The target is an ArsR family regulatory protein from Bacillaceae, or possibly one domain of it: MDYTTILRTLAEPSRFQIVKLLRKGPLTVREIAVHLHIRQPLASKHLRVLHEAGMVEFDAGSAKERK

The starting antibody Fv, numbered sequentially along each chain: VH: QVQLKESGPGLVAPSQSLSITCTVSGFSITDYSVHWVRQPPGKGLEWLGVIWDDGRKDYNSALMSRLSINRDNSKSQVFLKLNSLQTDDTAIYYCARSYEDENYGIDYWGQGTLVTVSA VL: DIQMTQSPASLSASVGETVTITCRASENVFKFLAWYQHKQGKSPQLLVYNAAKLAEGVPSRFSGSGSGTQFSLKINSLQPEDFGSYYCQHSRDDRLTFGGGTKLEIK

The two are predicted to dock like this:
Amino acid sequence: MDYTTILRTLAEPSRFQIVKLLRKGPLTVREIAVHLHIRQPLASKHLRVLHEAGMVEFDAGSAKERK
Amino acid sequence: QVQLKESGPGLVAPSQSLSITCTVSGFSITDYSVHWVRQPPGKGLEWLGVIWDDGRKDYNSALMSRLSINRDNSKSQVFLKLNSLQTDDTAIYYCARSYEDENYGIDYWGQGTLVTVSA
Amino acid sequence: DIQMTQSPASLSASVGETVTITCRASENVFKFLAWYQHKQGKSPQLLVYNAAKLAEGVPSRFSGSGSGTQFSLKINSLQPEDFGSYYCQHSRDDRLTFGGGTKLEIK
């Protein structure tokens, strides 16, 4: 991952908070949405952006940090 | 100059399929989500489904066995298909858009198109 | 799915009165609740989003309040152009649900 992509992706506050949450372990989209008090469709959108940037993986219905 | 316009068949026989096209201008259907909503005569608004800006789709659970939503980004068009029509599918059908952020709302609506399902 | 119960189903009021319409969600929807106005022969229009934020161009006599499962739309100093139907809609989940609507008639 290059720094420009990381900075652009994490400039959005919800995506930054999602990455922080996932450092503690995998979560479903619903768990992320409830924890951050954001709409589930918006959480899904953020996870897709994080996945495309190489920061998140999906496993058995959960999102997890890509190391 | 955001616009959405529905184009549908008007009159359709029961058991056939309904196809409606939403043609948009003034925005990209990959930047916004497009919803379908209908209103049967004398009844309230019924949300039918959505194609999200990223291309994912979600449908009203009561209709999902008969309903599909697709889009053609190059034509700025979103399509509704409803199979196995019944007379209670008679309604004004709307397409409408939303932006997916913290300030969610369906802010622009098409004018609607009446579809009558009659033998 | 989350059910939205709207009340009253209809009401009549005079110009200049204040009216309140309520909406109850079957589950906590936080502030993810919008209000729409639908006049016969026209398209629906967004009035309120995030429970209490007025959409662009909406008169300040409209106000939304509430969070969680209980929400209200208040119309102060009712005008003749306010007649029509009003709908709440939650947006918490992937599937959205409208309330049953409230028909407002002006005497």

All structures and binding outcomes here are computed predictions, and none has been checked by experiment.

Would a variant with VL F30->A and VL D93->T be preferred over the starting design for engaging the target?

Yes, it is predicted to bind better, and it becomes the current lead with both edits kept. In CDR-L1, VL F30 rests against the target's H37, whereas alanine makes no lasting contact, and VL F32 also lets go of H37. In CDR-L3, threonine gives up the salt bridge from VL D93 to the target's R30 and only grazes Q40 and P41. Meanwhile, VH R56 gains contact with the target's S44. The Fv may settle into a better position, but these changes, mostly losses, do not readily explain the gain.

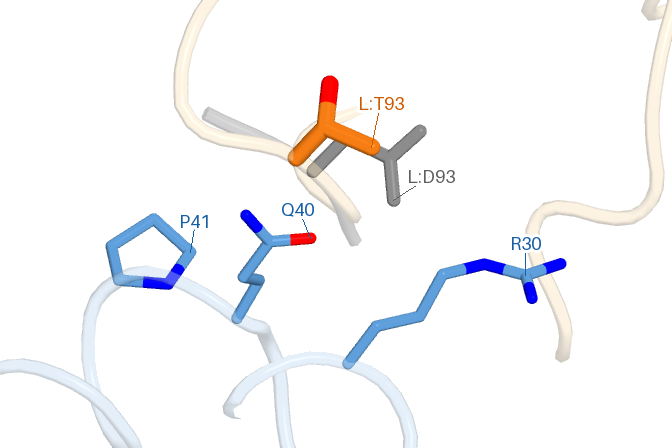
VL D93->T near the target's R30, Q40 and P41, with the old side chain gray, the new one orange and target residues blue. Dashes in these pictures mark polar contacts in a single prediction; the description keeps to bonds found in a majority of the models.

Would a variant with VH R56->K and VH E100->D bind more weakly than the current lead, or more strongly?

Much more weakly, the prediction says. In CDR-H2, VH R56 hydrogen-bonds to the backbone of the target's P41 and lies against S44 and R48. Lysine keeps only the R48 contact, still with like charges close together. In CDR-H3, aspartate retains the backbone hydrogen bond of VH E100 to the target's R39 but loses the salt bridge, probably for lack of reach. VH D54 also loses its backbone hydrogen bond to the target's R48. Both edits conserve charge, so side-chain length and shape seem to matter.

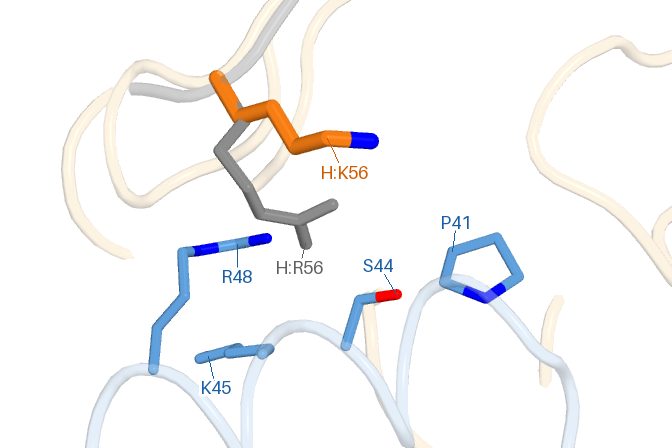
VH R56->K beside the target's P41, S44, K45 and R48.

Should VH Y99->W and VL D94->Y go into the affinity-maturation round?

No, together they are predicted to undermine binding severely. In the current lead, VH Y99 of CDR-H3 just brushes the target's R39, and VL D94 of CDR-L3 brushes Q40 and P41. The variant has no reliably modelled binding position, so its contacts are unknown. Both replacements are bulkier, and a light touch need not mean there is room to grow.

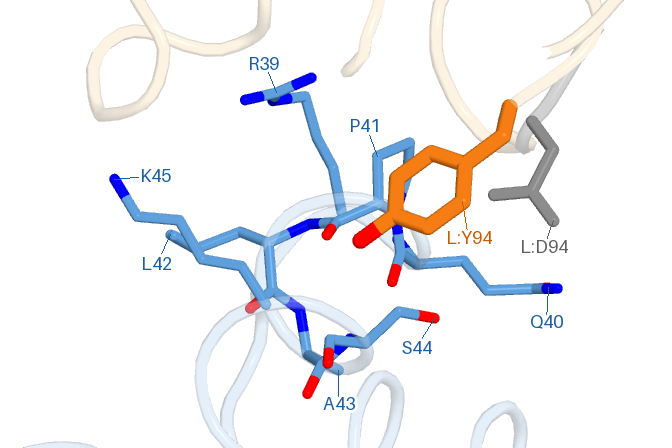
VL D94->Y, laid onto the current lead's pose, beside the target's stretch from R39 to K45.

Is the Fv a worse binder than the current lead after VH D53->W and VH E100->Y?

Yes, it is predicted to bind far worse. VH D53, in CDR-H2, lies against the target's K45 and forms a salt bridge with it, while VH E100 pairs with R39. Neutral aromatic side chains can make neither salt bridge, and no dependable pose emerges. Lost charge pairing and added bulk are both plausible causes.

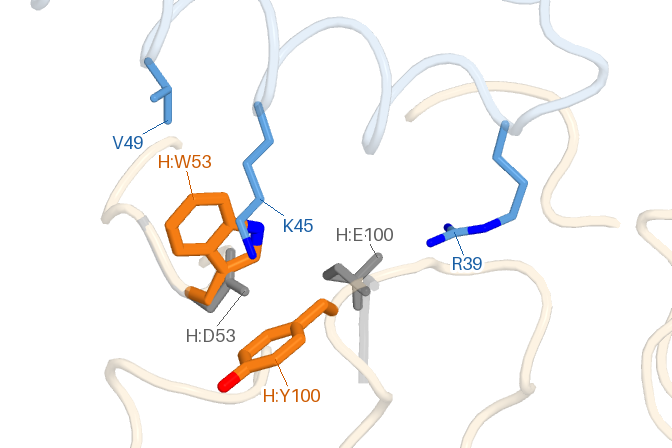
VH E100->Y and VH D53->W, laid onto the current lead's pose, with the target's R39, K45 and V49.

True or false: with VH R56->T and VH Y99->F, the Fv no longer binds as well as the current lead.

True, its predicted binding is much poorer. Threonine at VH 56 touches and hydrogen-bonds to the target's R48, but gives up arginine's hold on P41 and S44. Phenylalanine at VH 99 loses tyrosine's faint contact with the target's R39. VL S91 gains a backbone hydrogen bond to that R39, while VH D54 loses its own to R48. Removing a positive charge from beside the target's R48 looks helpful, yet it seems not to make up for the losses.

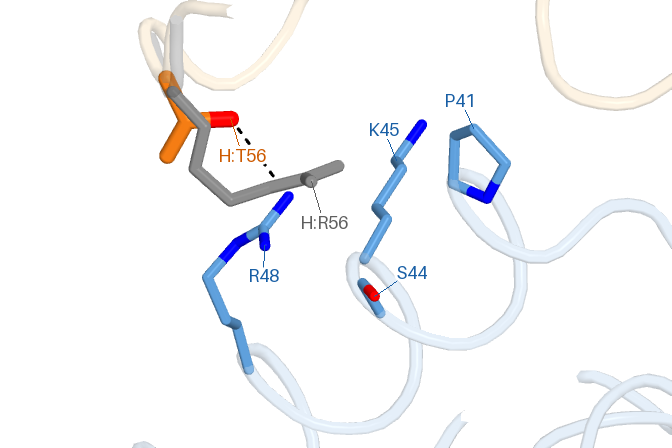
VH R56->T with the target's P41, S44, K45 and R48.

Would a variant with VH D53->N and VH R56->K be preferred over the current lead?

No, the current lead is expected to bind far better. Asparagine is about the size of VH D53 but has no charge to pair with the target's K45. Lysine lacks the branched, hydrogen-bonding tip of VH R56, which reaches the target's P41 backbone. The variant's placement is too uncertain to show contacts, and since VH R56->K has already featured in a large drop, the asparagine cannot be singled out.

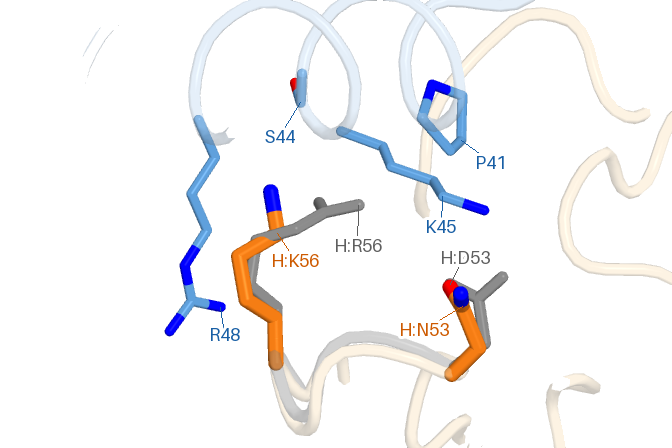
VH R56->K and VH D53->N, laid onto the current lead's pose, near the target's P41, S44, K45 and R48.

Would VH R56->S with VL F32->G make binding weaker than the current lead's, or stronger?

Far weaker, most likely, as predicted here. The ring of VL F32 covers I38 and R39 in a loop of the target, and glycine leaves no side chain to do so. Serine is probably too short to span the target's P41, S44 and R48 as VH R56 does. No trustworthy pose is found, perhaps because both chains lose support at once.

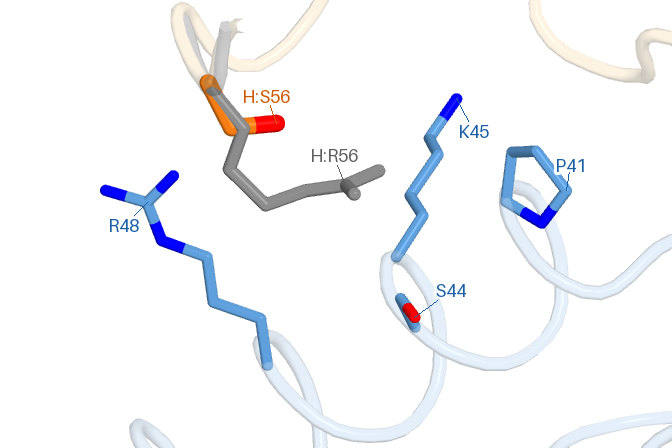
VH R56->S, laid onto the current lead's pose, facing the target's P41, S44, K45 and R48.

Do VL F32->S and VL S91->T belong in the affinity-maturation round?

No, the pair seems to damage predicted binding badly. Serine offers a small polar group where VL F32 presents a broad, nonpolar face to the target's I38 and R39. Threonine adds a methyl group in CDR-L3, where VL S91 only skims the target's R39 and P41. The complex cannot be modelled with confidence. Losing the ring is a likely cause, though crowding at VL 91 is also possible.

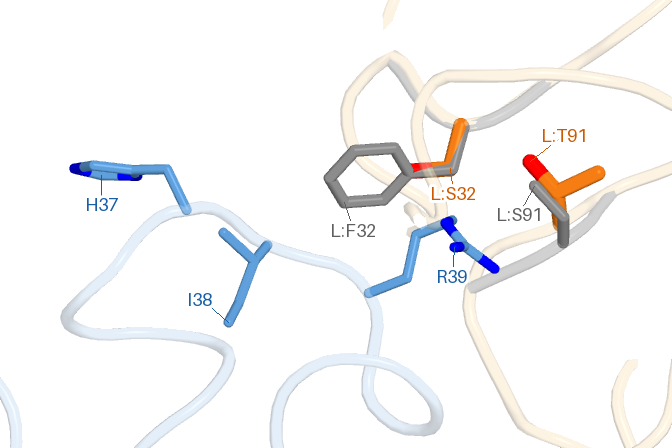
VL F32->S and VL S91->T, laid onto the current lead's pose, by the target's H37, I38 and R39.

After VH D54->Y and VL R92->S, is the Fv a worse binder than the current lead?

No, it is predicted to bind better, and it becomes the current lead with both edits carried forward. VH D54 holds the target's R48 through a salt bridge and a backbone hydrogen bond. Tyrosine trades these for broader contact along the helix, across S44, K45 and R48, where a ring can lie against the long lysine and arginine side chains. VH R56 loses its contacts with the target's P41 and S44, but also its unfavorable closeness to R48.

In CDR-L3, serine keeps the backbone-to-backbone hydrogen bond between VL 92 and the target's Q40, while removing a positive charge that faces a basic surface. Either edit, or both, could account for the gain.

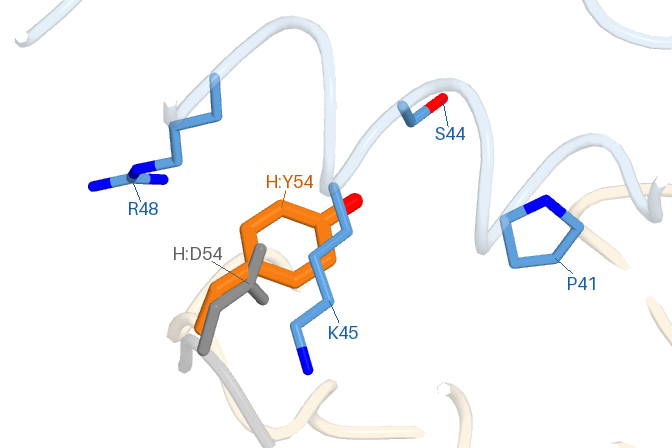
VH D54->Y with the target's P41, S44, K45 and R48.

True or false: with VH D53->Y and VH D101->Q, the Fv binds less well than the current lead.

True, and the predicted drop is large. In the current lead, VH D53 and VH D101 converge on the target's K45 from CDR-H2 and CDR-H3, each forming a salt bridge. Both replacements are neutral, and the variant finds no convincing pose. That lysine appears to need an acidic partner.

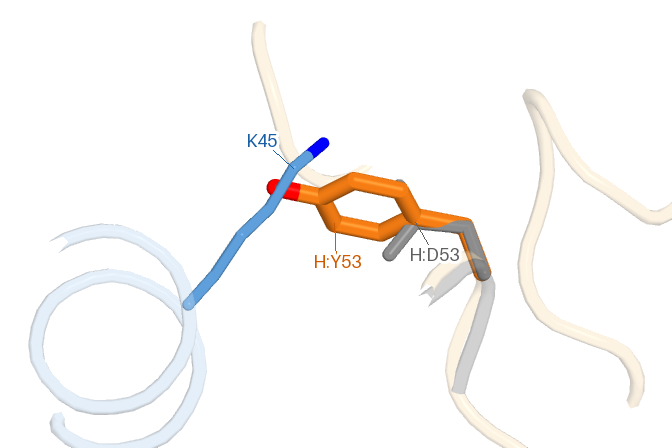
VH D53->Y, laid onto the current lead's pose, next to the target's K45.

Would a variant with VH D53->E and VL F32->L engage the target better than the current lead?

No, the current lead is far ahead in predicted binding. Glutamate preserves the charge that VH D53 offers the target's K45, but on a longer side chain. Leucine stays hydrophobic, but lacks the flat face that VL F32 sets against the target's I38 and R39. The resulting pose is unreliable, which suggests that at least one of these sites needs a particular shape.

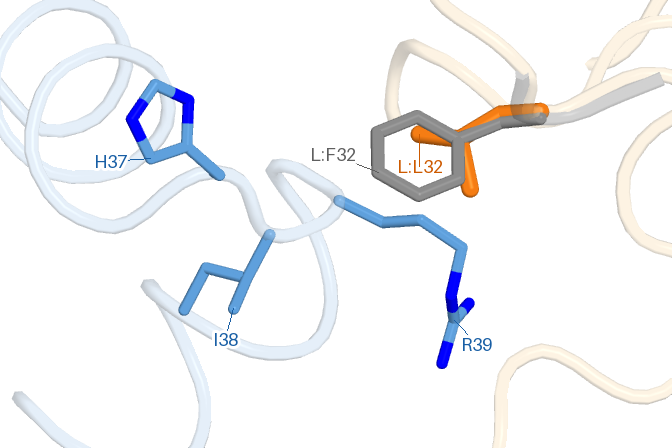
VL F32->L, laid onto the current lead's pose, near the target's H37, I38 and R39.

Would a variant with VH Y54->E and VL D94->V bind more weakly or more strongly than the current lead?

More weakly, by prediction. Glutamate restores a salt bridge to the target's R48 but gives up tyrosine's spread over the helix, and VH R56 again sits against R48, like charge beside like charge. In the current lead, VL D94 touches and hydrogen-bonds to the target's Q40, whereas valine leans on P41 instead. The result fits the idea that a ring suits VH 54 better than an acid, though the lost hydrogen bond may contribute.

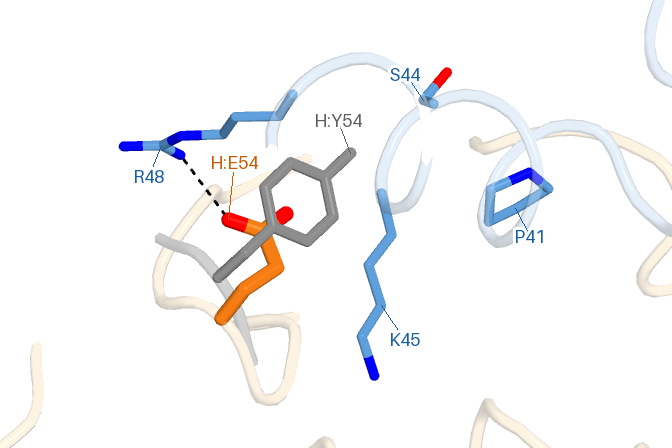
VH Y54->E alongside the target's P41, S44, K45 and R48.

Should affinity maturation take up VL F32->Q and VL T93->M?

No, together they sharply reduce predicted binding. Glutamine puts a flexible polar side chain where VL F32 covers the target's I38 and R39. Methionine is longer than VL T93, which makes only glancing contact with the target's R30, Q40 and P41. No credible complex is modelled. The missing ring is again a suspect, so this says little about methionine itself.

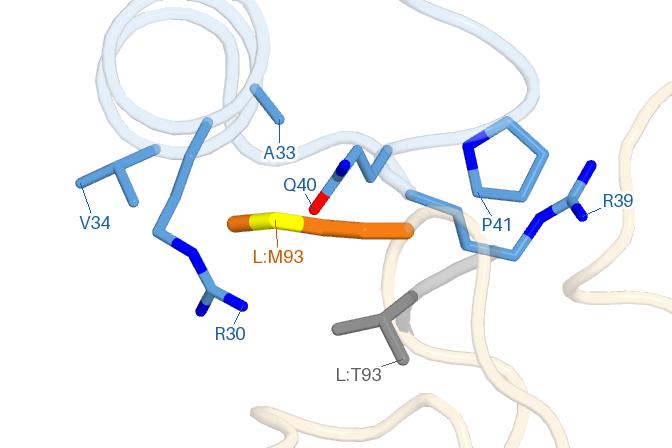
VL T93->M, laid onto the current lead's pose, among the target's R30, A33, V34, R39, Q40 and P41.

Is the Fv a worse binder than the current lead once it carries VH D53->I and VL F32->L?

Yes, far worse in the prediction. Isoleucine puts a branched hydrocarbon where VH D53 pairs with the target's K45, and leucine again replaces the ring over I38 and R39. The variant cannot be placed with any certainty. Leucine at VL 32 fares poorly with either an acid or a hydrophobic residue at VH 53, which casts suspicion on it without clearing either partner edit.

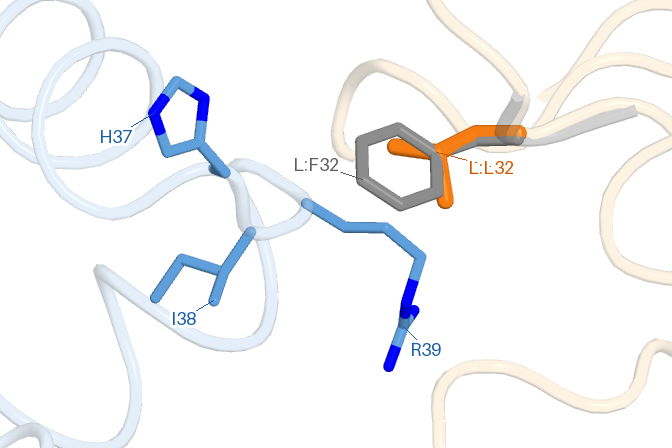
VL F32->L, laid onto the current lead's pose, with the target's H37, I38 and R39.

True or false: with VH E100->N and VL S92->N, the Fv no longer matches the current lead's binding.

True, it is expected to bind much less well. Asparagine at VH 100 hydrogen-bonds to the target's R39 and touches P41, but cannot form glutamate's salt bridge. Other contacts go too: VH D101 loses its salt bridge to the target's K45, VH N103 leaves R39, and VH Y54 leaves S44. VL 92 keeps its backbone bond to the target's Q40, so the likelier explanation is that VH E100 helps hold CDR-H3 in place.

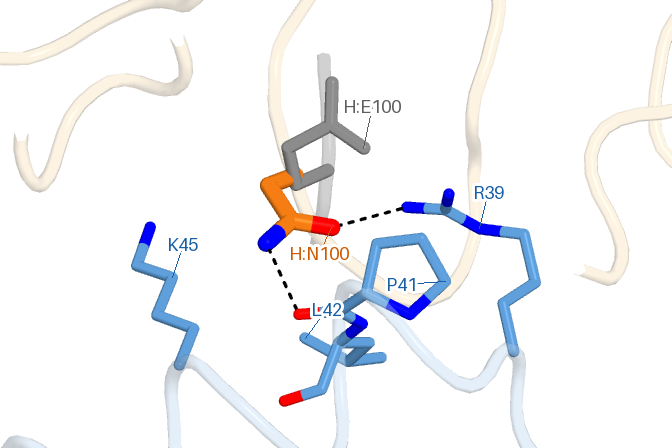
VH E100->N near the target's R39, P41, L42 and K45.

The best design overall carries VH D54->Y, VL F30->A, VL R92->S and VL D93->T. It is predicted to bind far better than the starting design, with moderate confidence in the modelled interface.

Its sequence: VH: QVQLKESGPGLVAPSQSLSITCTVSGFSITDYSVHWVRQPPGKGLEWLGVIWDYGRKDYNSALMSRLSINRDNSKSQVFLKLNSLQTDDTAIYYCARSYEDENYGIDYWGQGTLVTVSA VL: DIQMTQSPASLSASVGETVTITCRASENVAKFLAWYQHKQGKSPQLLVYNAAKLAEGVPSRFSGSGSGTQFSLKINSLQPEDFGSYYCQHSSTDRLTFGGGTKLEIK

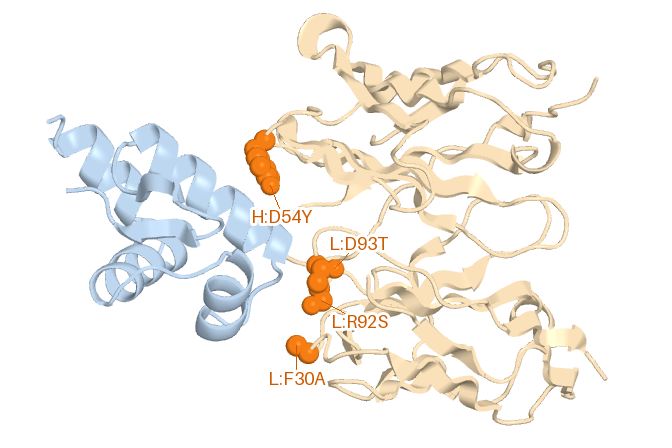
The whole final complex, with the target pale blue, the binder pale orange and side chains that differ from the start as orange spheres.

What does this target want from a binder?

The predictions favor well-placed acids and aromatic rings against a basic patch of helix and loop. The acids are aspartates at VH 53 and VH 101 for the target's K45, and glutamates at VH 100 for R39 and VL 27 for R30. The rings are VL F32 over the target's I38 and R39, VH W52 against P41, and VH Y54 along S44, K45 and R48. VH N103 adds contact with the target's R39, while Q40 is held by the side chain of VL D94 and the backbone of VL 92, where serine suffices. Small residues suit the best design at VL 30 and VL 93.

The predictions discourage neutralizing or resizing VH D53 and VH E100, removing the VL F32 ring, and replacing VL D94 with a hydrophobic or aromatic residue. Variants replacing VH R56 or VH Y99 also fare poorly, although neither is a main contact in the final model. Because every variant pairs two edits, these preferences for individual positions remain inferences.